The target was a DUF433 domain-containing protein from Pseudomonadota, or possibly one domain of it. Its binding site combined a largely acidic helical surface with loops bearing hydrophobic and basic side chains. The binder was a nanobody, numbered here sequentially along its chain rather than by an antibody convention.

Target sequence: MGSQATLRPPGAPLSADPEVMGGRTVFAGTRVPVEVLFENLADGLTVDEIVESYPTLRKEDVLSVLAEASRRLSQRP

Starting nanobody: DVQLQESGGGLVQAGGSLRLSCAASGSLLSMTVVGWWRQAPGKEREFVARITKRGSIRLADSVKGRFTISIDSAENTLALQMNRLKPEDTAVYYCFANGSSKYWGQGTQVTVSS

The predicted pose of the binder on its target:
């Protein structure tokens, strides 16, 4: 039997709740909008620096979002 | 909301120096990251430099050794010291600050003549 999933399956790292930041898509259980990840990467922060700067983030959720973005961006139109 | 205003742009000969300044209406030290991007005519925006709340600095390879980024916490301003300027540094320079939202200045033109 392989490793047990730590928290939740891939594709669950994000949420949108009208009561959280007006319904912006955030990392689940946080007030960190998903776009902040990509903005910080573009601004030259590493994944480790981002997770350190936003204590509510979990590294596995950040990595899951990056994997999903890679899958989505590599799909043909 | 944080308002950002750049100053210090202008025309300078190749090999010269300029110092850009960015004044902020809110505390820059409370932001996760602050820095500079630039956009040359007909090109996409290009990362220049950033400094994090913890003091970590990163510069684009194209400006390493020539540009220095700093925060004056007393004046609540972000600075970009640009030395040994080249014509390819010609661009509109934008300061930015990010936390839970990203804020941009209106930009200041830097023109480097050969």
């Amino acid at each position: 039997m392989g490793s047990q999933a730590t928290l939740r399956p891939p594709g669950a790292p994000l949420s949108a709740d009208p009561e959280v930041m007006g319904g912006r898509t955030v990392f689940a259980g946080t007030r960190v909008p998903v776009e902040v990840l990509f903005e910080n990467l573009a601004d030259g922060l590493t994944v480790d620096e981002i997770v350190e700067s936003y204590p509510t983030l979990r590294k596995e959720d950040v990595l899951s979002v990056l994997a999903e973005a890679s899958r989505r961006l590599s799909q043909r139109p | 909301d944080v308002q950002l205003q750049e100053s210090g742009g202008g025309l300078v000969q190749a090999g010269g120096s300029l110092r850009l300044s960015c004044a902020a209406s809110g505390s820059l030290l409370s932001m996760t990251v602050v820095g500079w991007w630039r956009q040359a005519p007909g090109k996409e925006r290009e990362f220049v430099a950033r400094i994090t709340k913890r003091g970590s600095i990163r510069l684009a390879d194209s400006v390493k050794g020539r540009f220095t980024i700093s925060i004056d916490s007393a004046e609540n301003t972000l600075a970009l010291q640009m030395n040994r300027l080249k014509p390819e540094d010609t661009a509109v320079y934008y300061c930015f600050a990010n936390g839970s939202s990203k804020y941009w200045g209106q930009g200041t033109q830097v023109t480097v003549s050969s």

The target's helices contributed Val36, Glu39, Asn40, Ala42, Asp43, Glu49, Glu52 and Ser53 to the site, and its loops contributed Met21, Arg24, Arg31, Val32, Pro33, Gly44, Leu45 and Tyr54. All structures were modelled, and every effect came from comparing predictions rather than from measurement. Each variant was made from, and judged against, the template, meaning the best design up to that point.

## Variant 1: p.Arg58Ala

The first edit evaluated was p.Arg58Ala, and the result was predicted to be a far looser binder than the template. The nanobody's Arg58, in CDR2, had only grazed the target's Gly44, yet with alanine there the complex could not be modelled with confidence. So slight a contact did not explain the loss, although the positive charge may have suited this acidic surface. The edit was discarded.

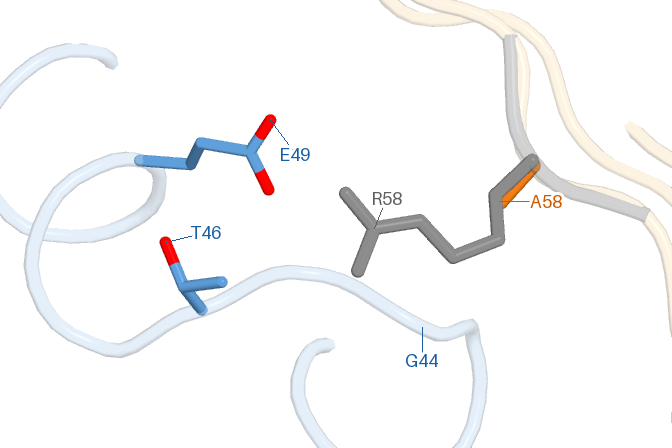
The p.Arg58Ala variant laid onto the template's pose near target Gly44, Thr46 and Glu49, with the old side chain gray, the new one orange and target residues blue. Each close-up shows one of several predicted models, with close polar atoms joined by dashes; the text counts only contacts that most of the models share.

## Variant 2: p.Asn98Arg

All told, the p.Asn98Arg variant was expected to bind much more weakly. Asn98 in CDR3 had donated a hydrogen bond to the target's Glu39. Arginine could in principle pair with that carboxylate, but no reliable binding arrangement emerged, which suggested that the longer side chain did not fit. Asparagine stayed.

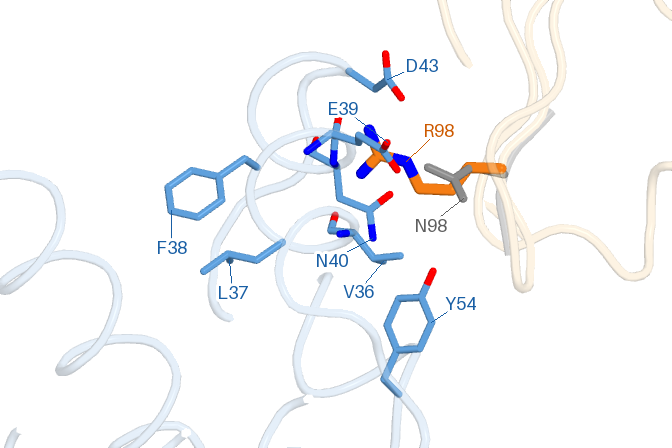
The p.Asn98Arg variant superposed on the template's pose, with target Val36, Glu39, Asn40, Asp43 and Tyr54.

## Variant 3: p.Thr32Asp

The edit was p.Thr32Asp, and the modelled hold on the target became far looser. Thr32 in CDR1 had rested against the target's Ser53 and Tyr54 and formed a hydrogen bond with the tyrosine. The variant's placement was uncertain. Aspartate lacks threonine's hydroxyl and methyl groups, and its charge was probably costly to bury beside an aromatic ring. Threonine was retained.

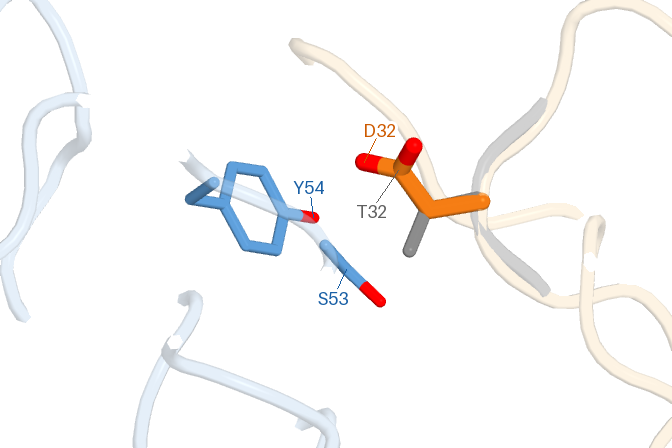
The p.Thr32Asp variant laid onto the template's pose beside target Ser53 and Tyr54.

## Variant 4: p.Phe96Leu

With p.Phe96Leu applied, predicted binding was greatly reduced. Phe96 in CDR3 had lain against the target's Asp43, whereas the leucine variant found no dependable pose. Hydrophobic character alone was evidently insufficient, and the size or flat shape of the ring probably mattered. The template was unchanged.

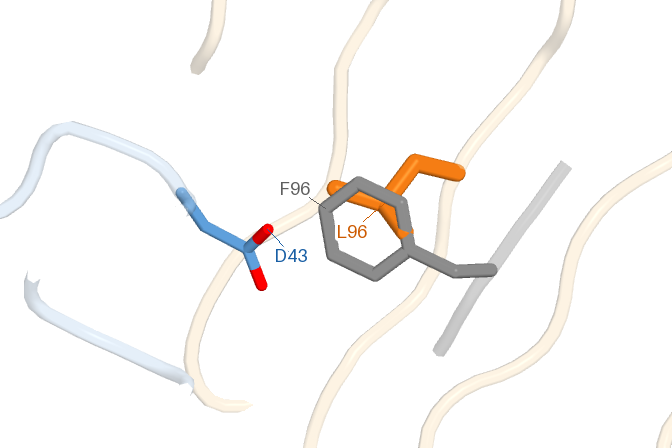
The p.Phe96Leu edit beside target Asp43.

## Variant 5: p.Gly99Met

Next came p.Gly99Met, which gave a tighter predicted binder than the template. This CDR3 position made a backbone hydrogen bond to the target's Tyr54 both before and after, and the methionine side chain added no contact of its own. The gains lay elsewhere: the nanobody's Arg58 formed a hydrogen bond to the backbone of target Gly44, and the backbone of its Ser100 formed one to target Arg24. Replacing a flexible glycine may have steadied the loop in a favorable shape. This variant became the template.

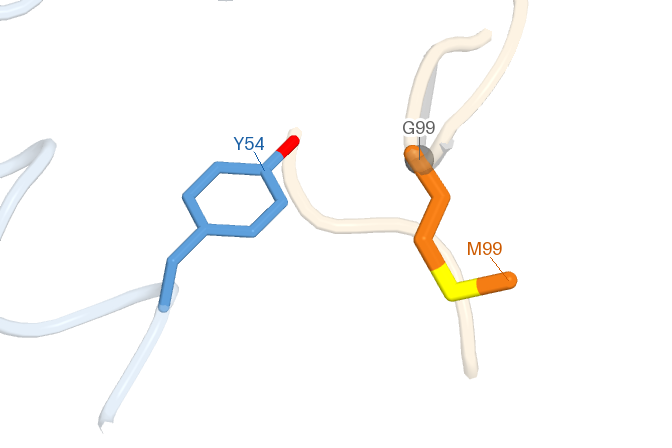
The p.Gly99Met edit beside target Tyr54.

## Variant 6: p.Ser101Asn

Overall, the p.Ser101Asn variant was computed to bind about as well as the template. Serine and asparagine at this CDR3 position each formed a hydrogen bond with the target's Arg24. Both offer an oxygen to a guanidinium group, which probably made them interchangeable. With nothing gained, serine stayed.

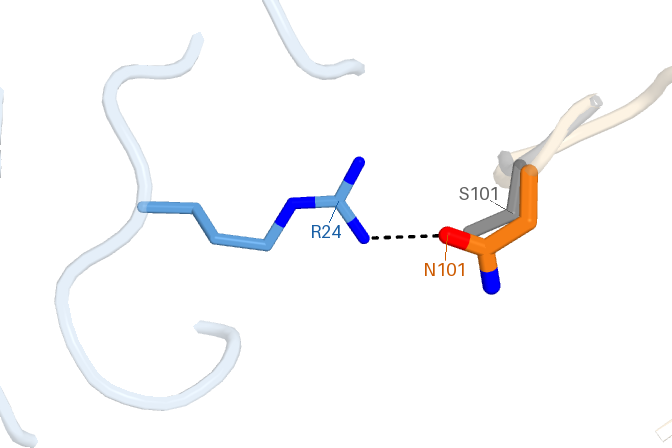
The p.Ser101Asn edit beside target Arg24.

## Variant 7: p.Val33Ala

Under p.Val33Ala, the predicted hold on the target was far looser. Alanine at this CDR1 position still touched the target's Leu45, as valine had, but the surrounding contacts changed. The nanobody's Thr32 settled against target Ser53, its Asn98 exchanged target Glu39 for Asn40, and its Ser100 and Ser101 lost their hydrogen bonds to target Arg24. Valine's branched bulk apparently helped to keep CDR3 in register with its partners. The edit was dropped.

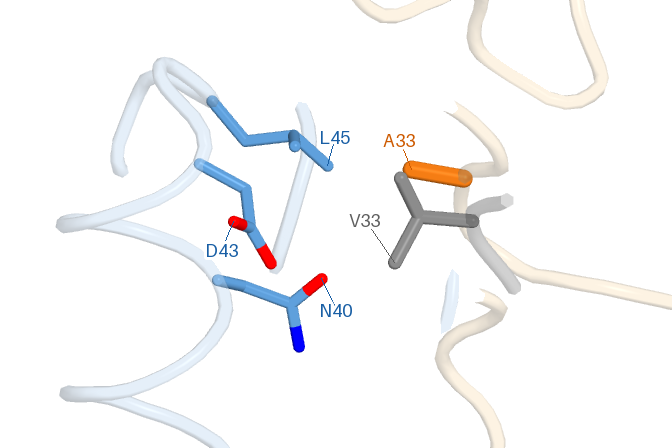
The p.Val33Ala edit with target Asn40, Asp43 and Leu45.

## Variant 8: p.Arg58Glu

With p.Arg58Glu in place, binding was expected to fall sharply. In this template the nanobody's Arg58 donated a hydrogen bond to the backbone of target Gly44, and the glutamate variant could not be positioned with confidence. Neither glutamate nor alanine offers a side-chain donor or a positive charge, so the loss of those features was a plausible common cause. Arginine was kept.

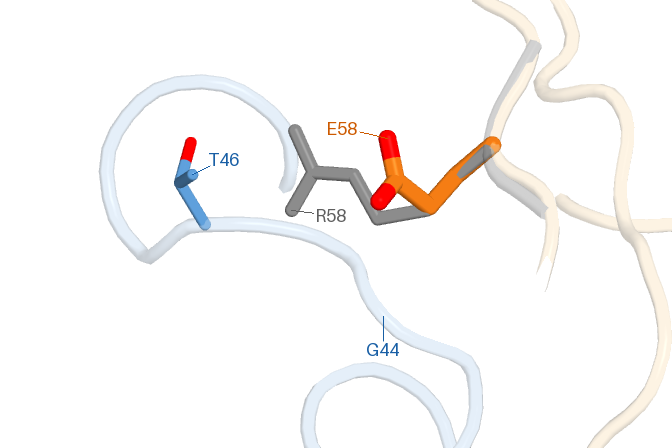
The p.Arg58Glu variant superposed on the template's pose near target Gly44 and Thr46.

## Variant 9: p.Phe96Asp

When p.Phe96Asp was evaluated, the result was a far looser binder by prediction. The contact between the nanobody's ring and target Asp43 gave way to an unresolved pose. Placing one carboxylate beside another probably brought repulsion, but uncharged leucine had also fared badly, so removal of the ring was the simpler explanation. Phenylalanine remained.

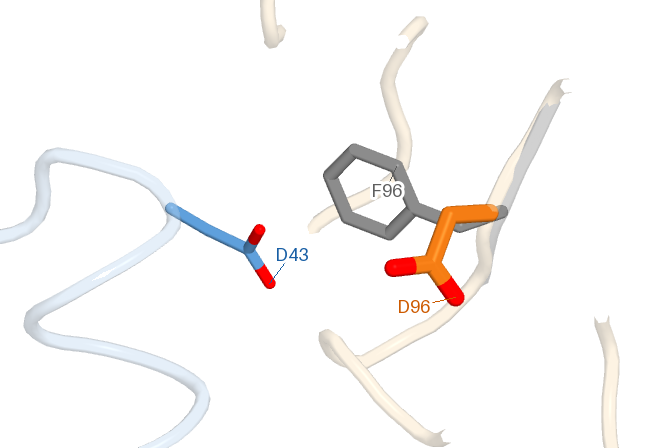
The p.Phe96Asp variant laid onto the template's pose beside target Asp43.

## Variant 10: p.Ser56Lys

On balance, the p.Ser56Lys variant was predicted to bind more weakly. Ser56 in CDR2 had formed a hydrogen bond with the target's Glu49, whereas lysine made no lasting contact with the target. Despite its complementary charge, the long, flexible side chain seemed poorly placed to reach a partner that suited a short hydroxyl. The edit was not kept.

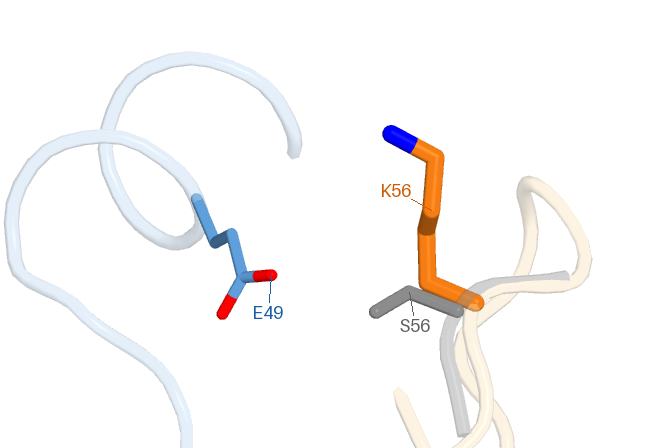
The p.Ser56Lys edit near target Glu49.

## Variant 11: p.Asn98Tyr

The edit was p.Asn98Tyr, and its computed effect was a much looser hold. The hydrogen bond from the nanobody's Asn98 to target Glu39 was lost along with any trustworthy pose. Tyrosine, like arginine, can donate a hydrogen bond but is much larger than asparagine, which again pointed to limited room. The template stood.

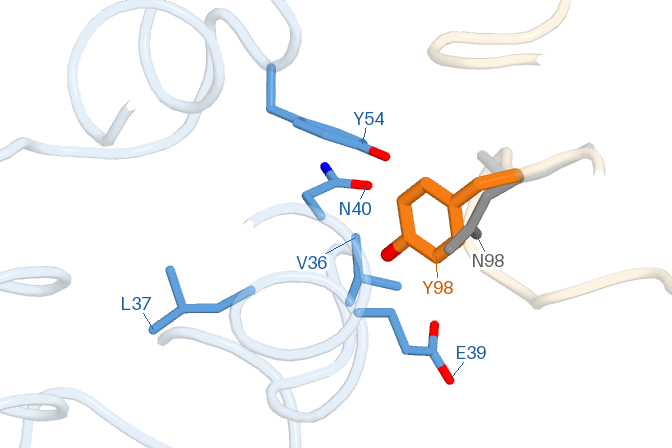
The p.Asn98Tyr variant superposed on the template's pose, with target Val36, Leu37, Glu39, Asn40 and Tyr54.

## Variant 12: p.Lys102His

With p.Lys102His applied, modelled binding was reduced. Lys102 in CDR3 had lain against the target's Glu39 and formed a salt bridge with its Asp43. Histidine preserved the packing but made only a hydrogen bond to Asp43. Because histidine is mostly uncharged at neutral pH, the decline probably reflected the loss of a full positive charge between these acidic residues. Lysine was retained.

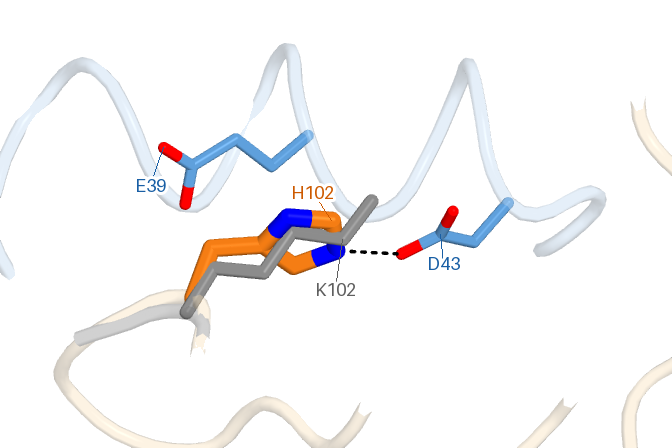
The p.Lys102His edit with target Glu39 and Asp43.

## Variant 13: p.Ser56Asn

Evaluation of p.Ser56Asn gave a looser predicted binder than the template. The nanobody's serine had been hydrogen-bonded to target Glu49, but asparagine merely brushed that residue. Together with the lysine result, this suggested that the position favored a small side chain over larger polar ones. Serine stayed.

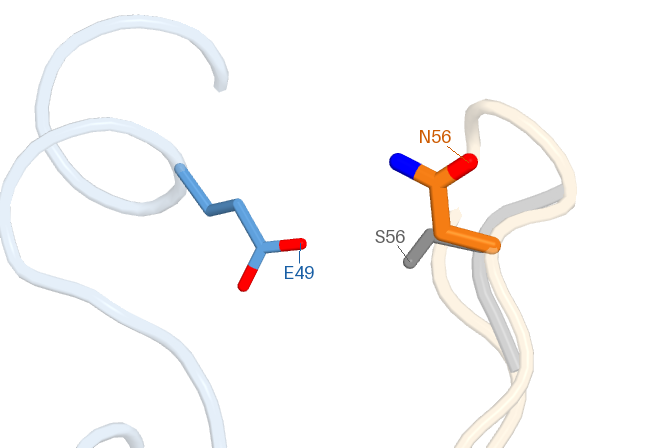
The p.Ser56Asn edit near target Glu49.

## Variant 14: p.Ser100Leu

All told, the p.Ser100Leu variant was expected to bind more strongly. Ser100 in CDR3 had engaged the target only through a backbone hydrogen bond to Arg24. Leucine kept that bond and also nestled against the target's Met21, Val32, Pro33 and Tyr54. Covering this nonpolar patch with a branched hydrocarbon probably supplied the gain, which came even though the nanobody's Ser56 lost its hydrogen bond to target Glu49. This variant, which also carried Met99, became the template.

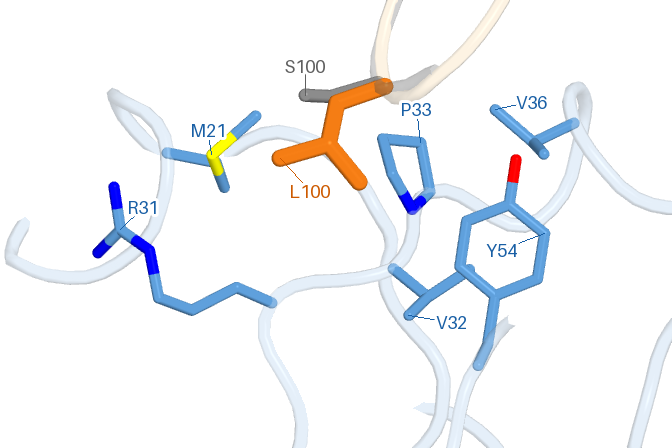
The p.Ser100Leu edit among target Met21, Arg31, Val32, Pro33, Val36 and Tyr54.

## Variant 15: p.Arg54Thr

Under p.Arg54Thr, the predicted hold was neither appreciably tighter nor looser. Arg54 in CDR2 had rested on the target's Glu52 and formed a salt bridge with it, while threonine kept no consistent contact. The ion pair therefore seemed to contribute little, perhaps because water competed well for both charges. The edit offered no advantage and was not carried forward.

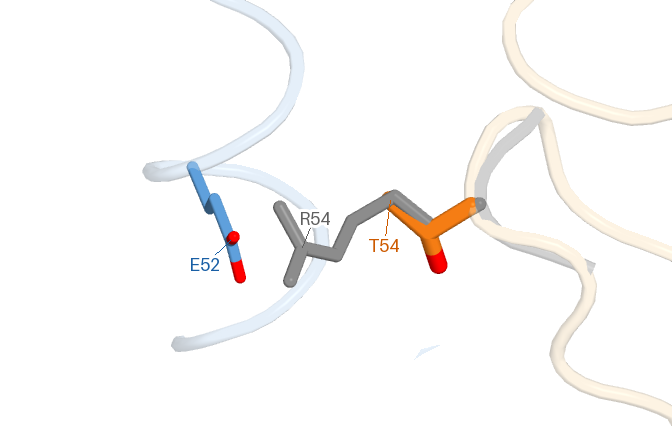
The p.Arg54Thr edit near target Glu52.

## Variant 16: p.Asn98Arg

With p.Asn98Arg applied to the template bearing Met99 and Leu100, predicted binding was greatly reduced. As before, asparagine had formed a hydrogen bond with target Glu39, and arginine left the binding arrangement in doubt. The altered neighbors in CDR3 had apparently made no room for it. Asparagine was kept.

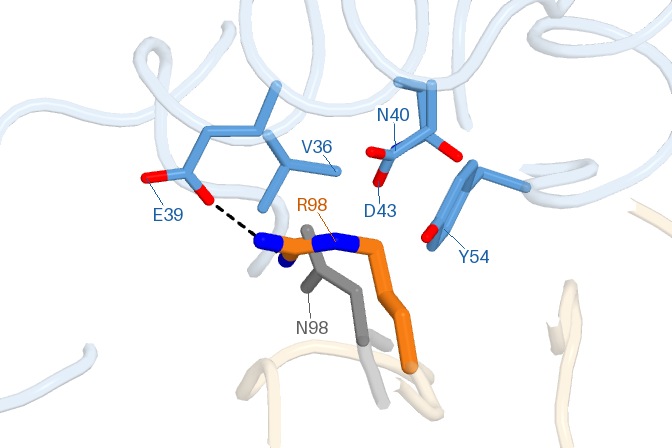
The p.Asn98Arg edit with target Val36, Glu39, Asn40, Asp43 and Tyr54.

## Variant 17: p.Thr32Ser

The edit evaluated was p.Thr32Ser, and the resulting nanobody was modelled as a far looser binder. Serine kept both the hydrogen bond and the packing that threonine had made with target Tyr54, and the nanobody's Met99 gained contact with the same tyrosine. These contacts did not account for the decline. Serine and aspartate both lack threonine's methyl-bearing branch, which may have helped to fill space or shape CDR1. The edit was discarded.

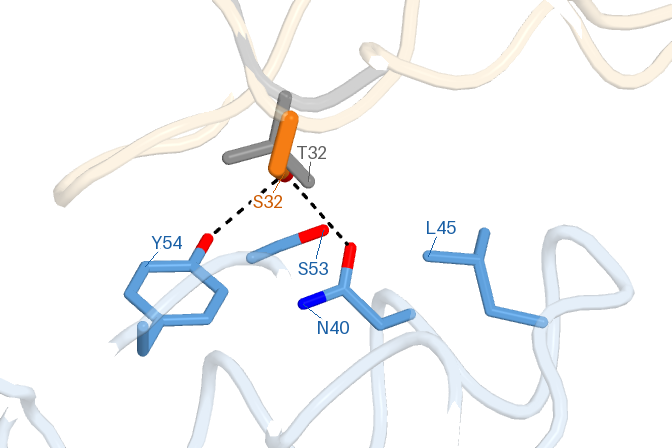
The p.Thr32Ser edit with target Asn40, Leu45, Ser53 and Tyr54.

## The resulting design

The best design overall carried p.Gly99Met and p.Ser100Leu. It was predicted to bind far better than the starting nanobody, and its interface was modelled with confidence.

Final nanobody: DVQLQESGGGLVQAGGSLRLSCAASGSLLSMTVVGWWRQAPGKEREFVARITKRGSIRLADSVKGRFTISIDSAENTLALQMNRLKPEDTAVYYCFANMLSKYWGQGTQVTVSS

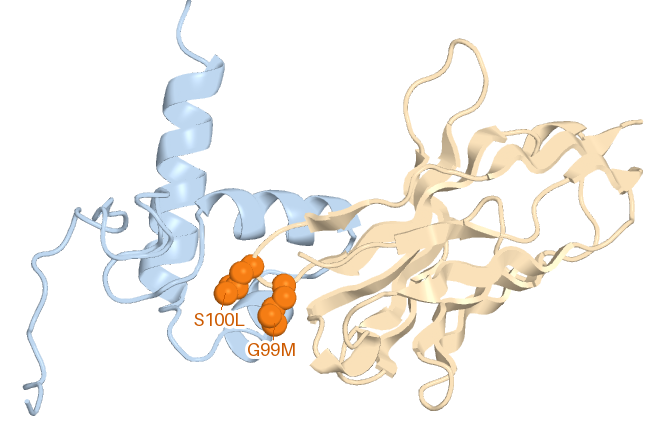
The whole final complex, with the target pale blue, the nanobody pale orange and the side chains that differ from the start as orange spheres.

## What the target favored

The predictions favored a hydrophobic side chain, here leucine, at nanobody position 100, covering target Met21, Val32, Pro33 and Tyr54. Beside it, methionine was preferred to glycine at 99, while either serine or asparagine at 101 served target Arg24.

Around target Glu39 and Asp43, they favored the compact amide of Asn98, the aromatic ring of Phe96 and the positive charge of Lys102. The branched Thr32 and Val33 were preferred against target Tyr54 and Leu45, respectively. Arg58 and the small Ser56 were also worth keeping, although neither held a steady contact in the final model, whereas the salt bridge from Arg54 appeared dispensable. The nanobody's Trp37, Phe47, Arg50 and Thr52 engaged the target's stretch from Ala42 to Glu49, but were never varied.

The predictions argued against enlarging nanobody positions 56 or 98, shrinking 32, 33 or 96, removing the positive charge at 58 or 102, and placing acids at 32, 58 or 96. Although the site was acidic, neither added positive charge helped: the modelled target favored side chains that fitted in size and shape as well as in chemistry.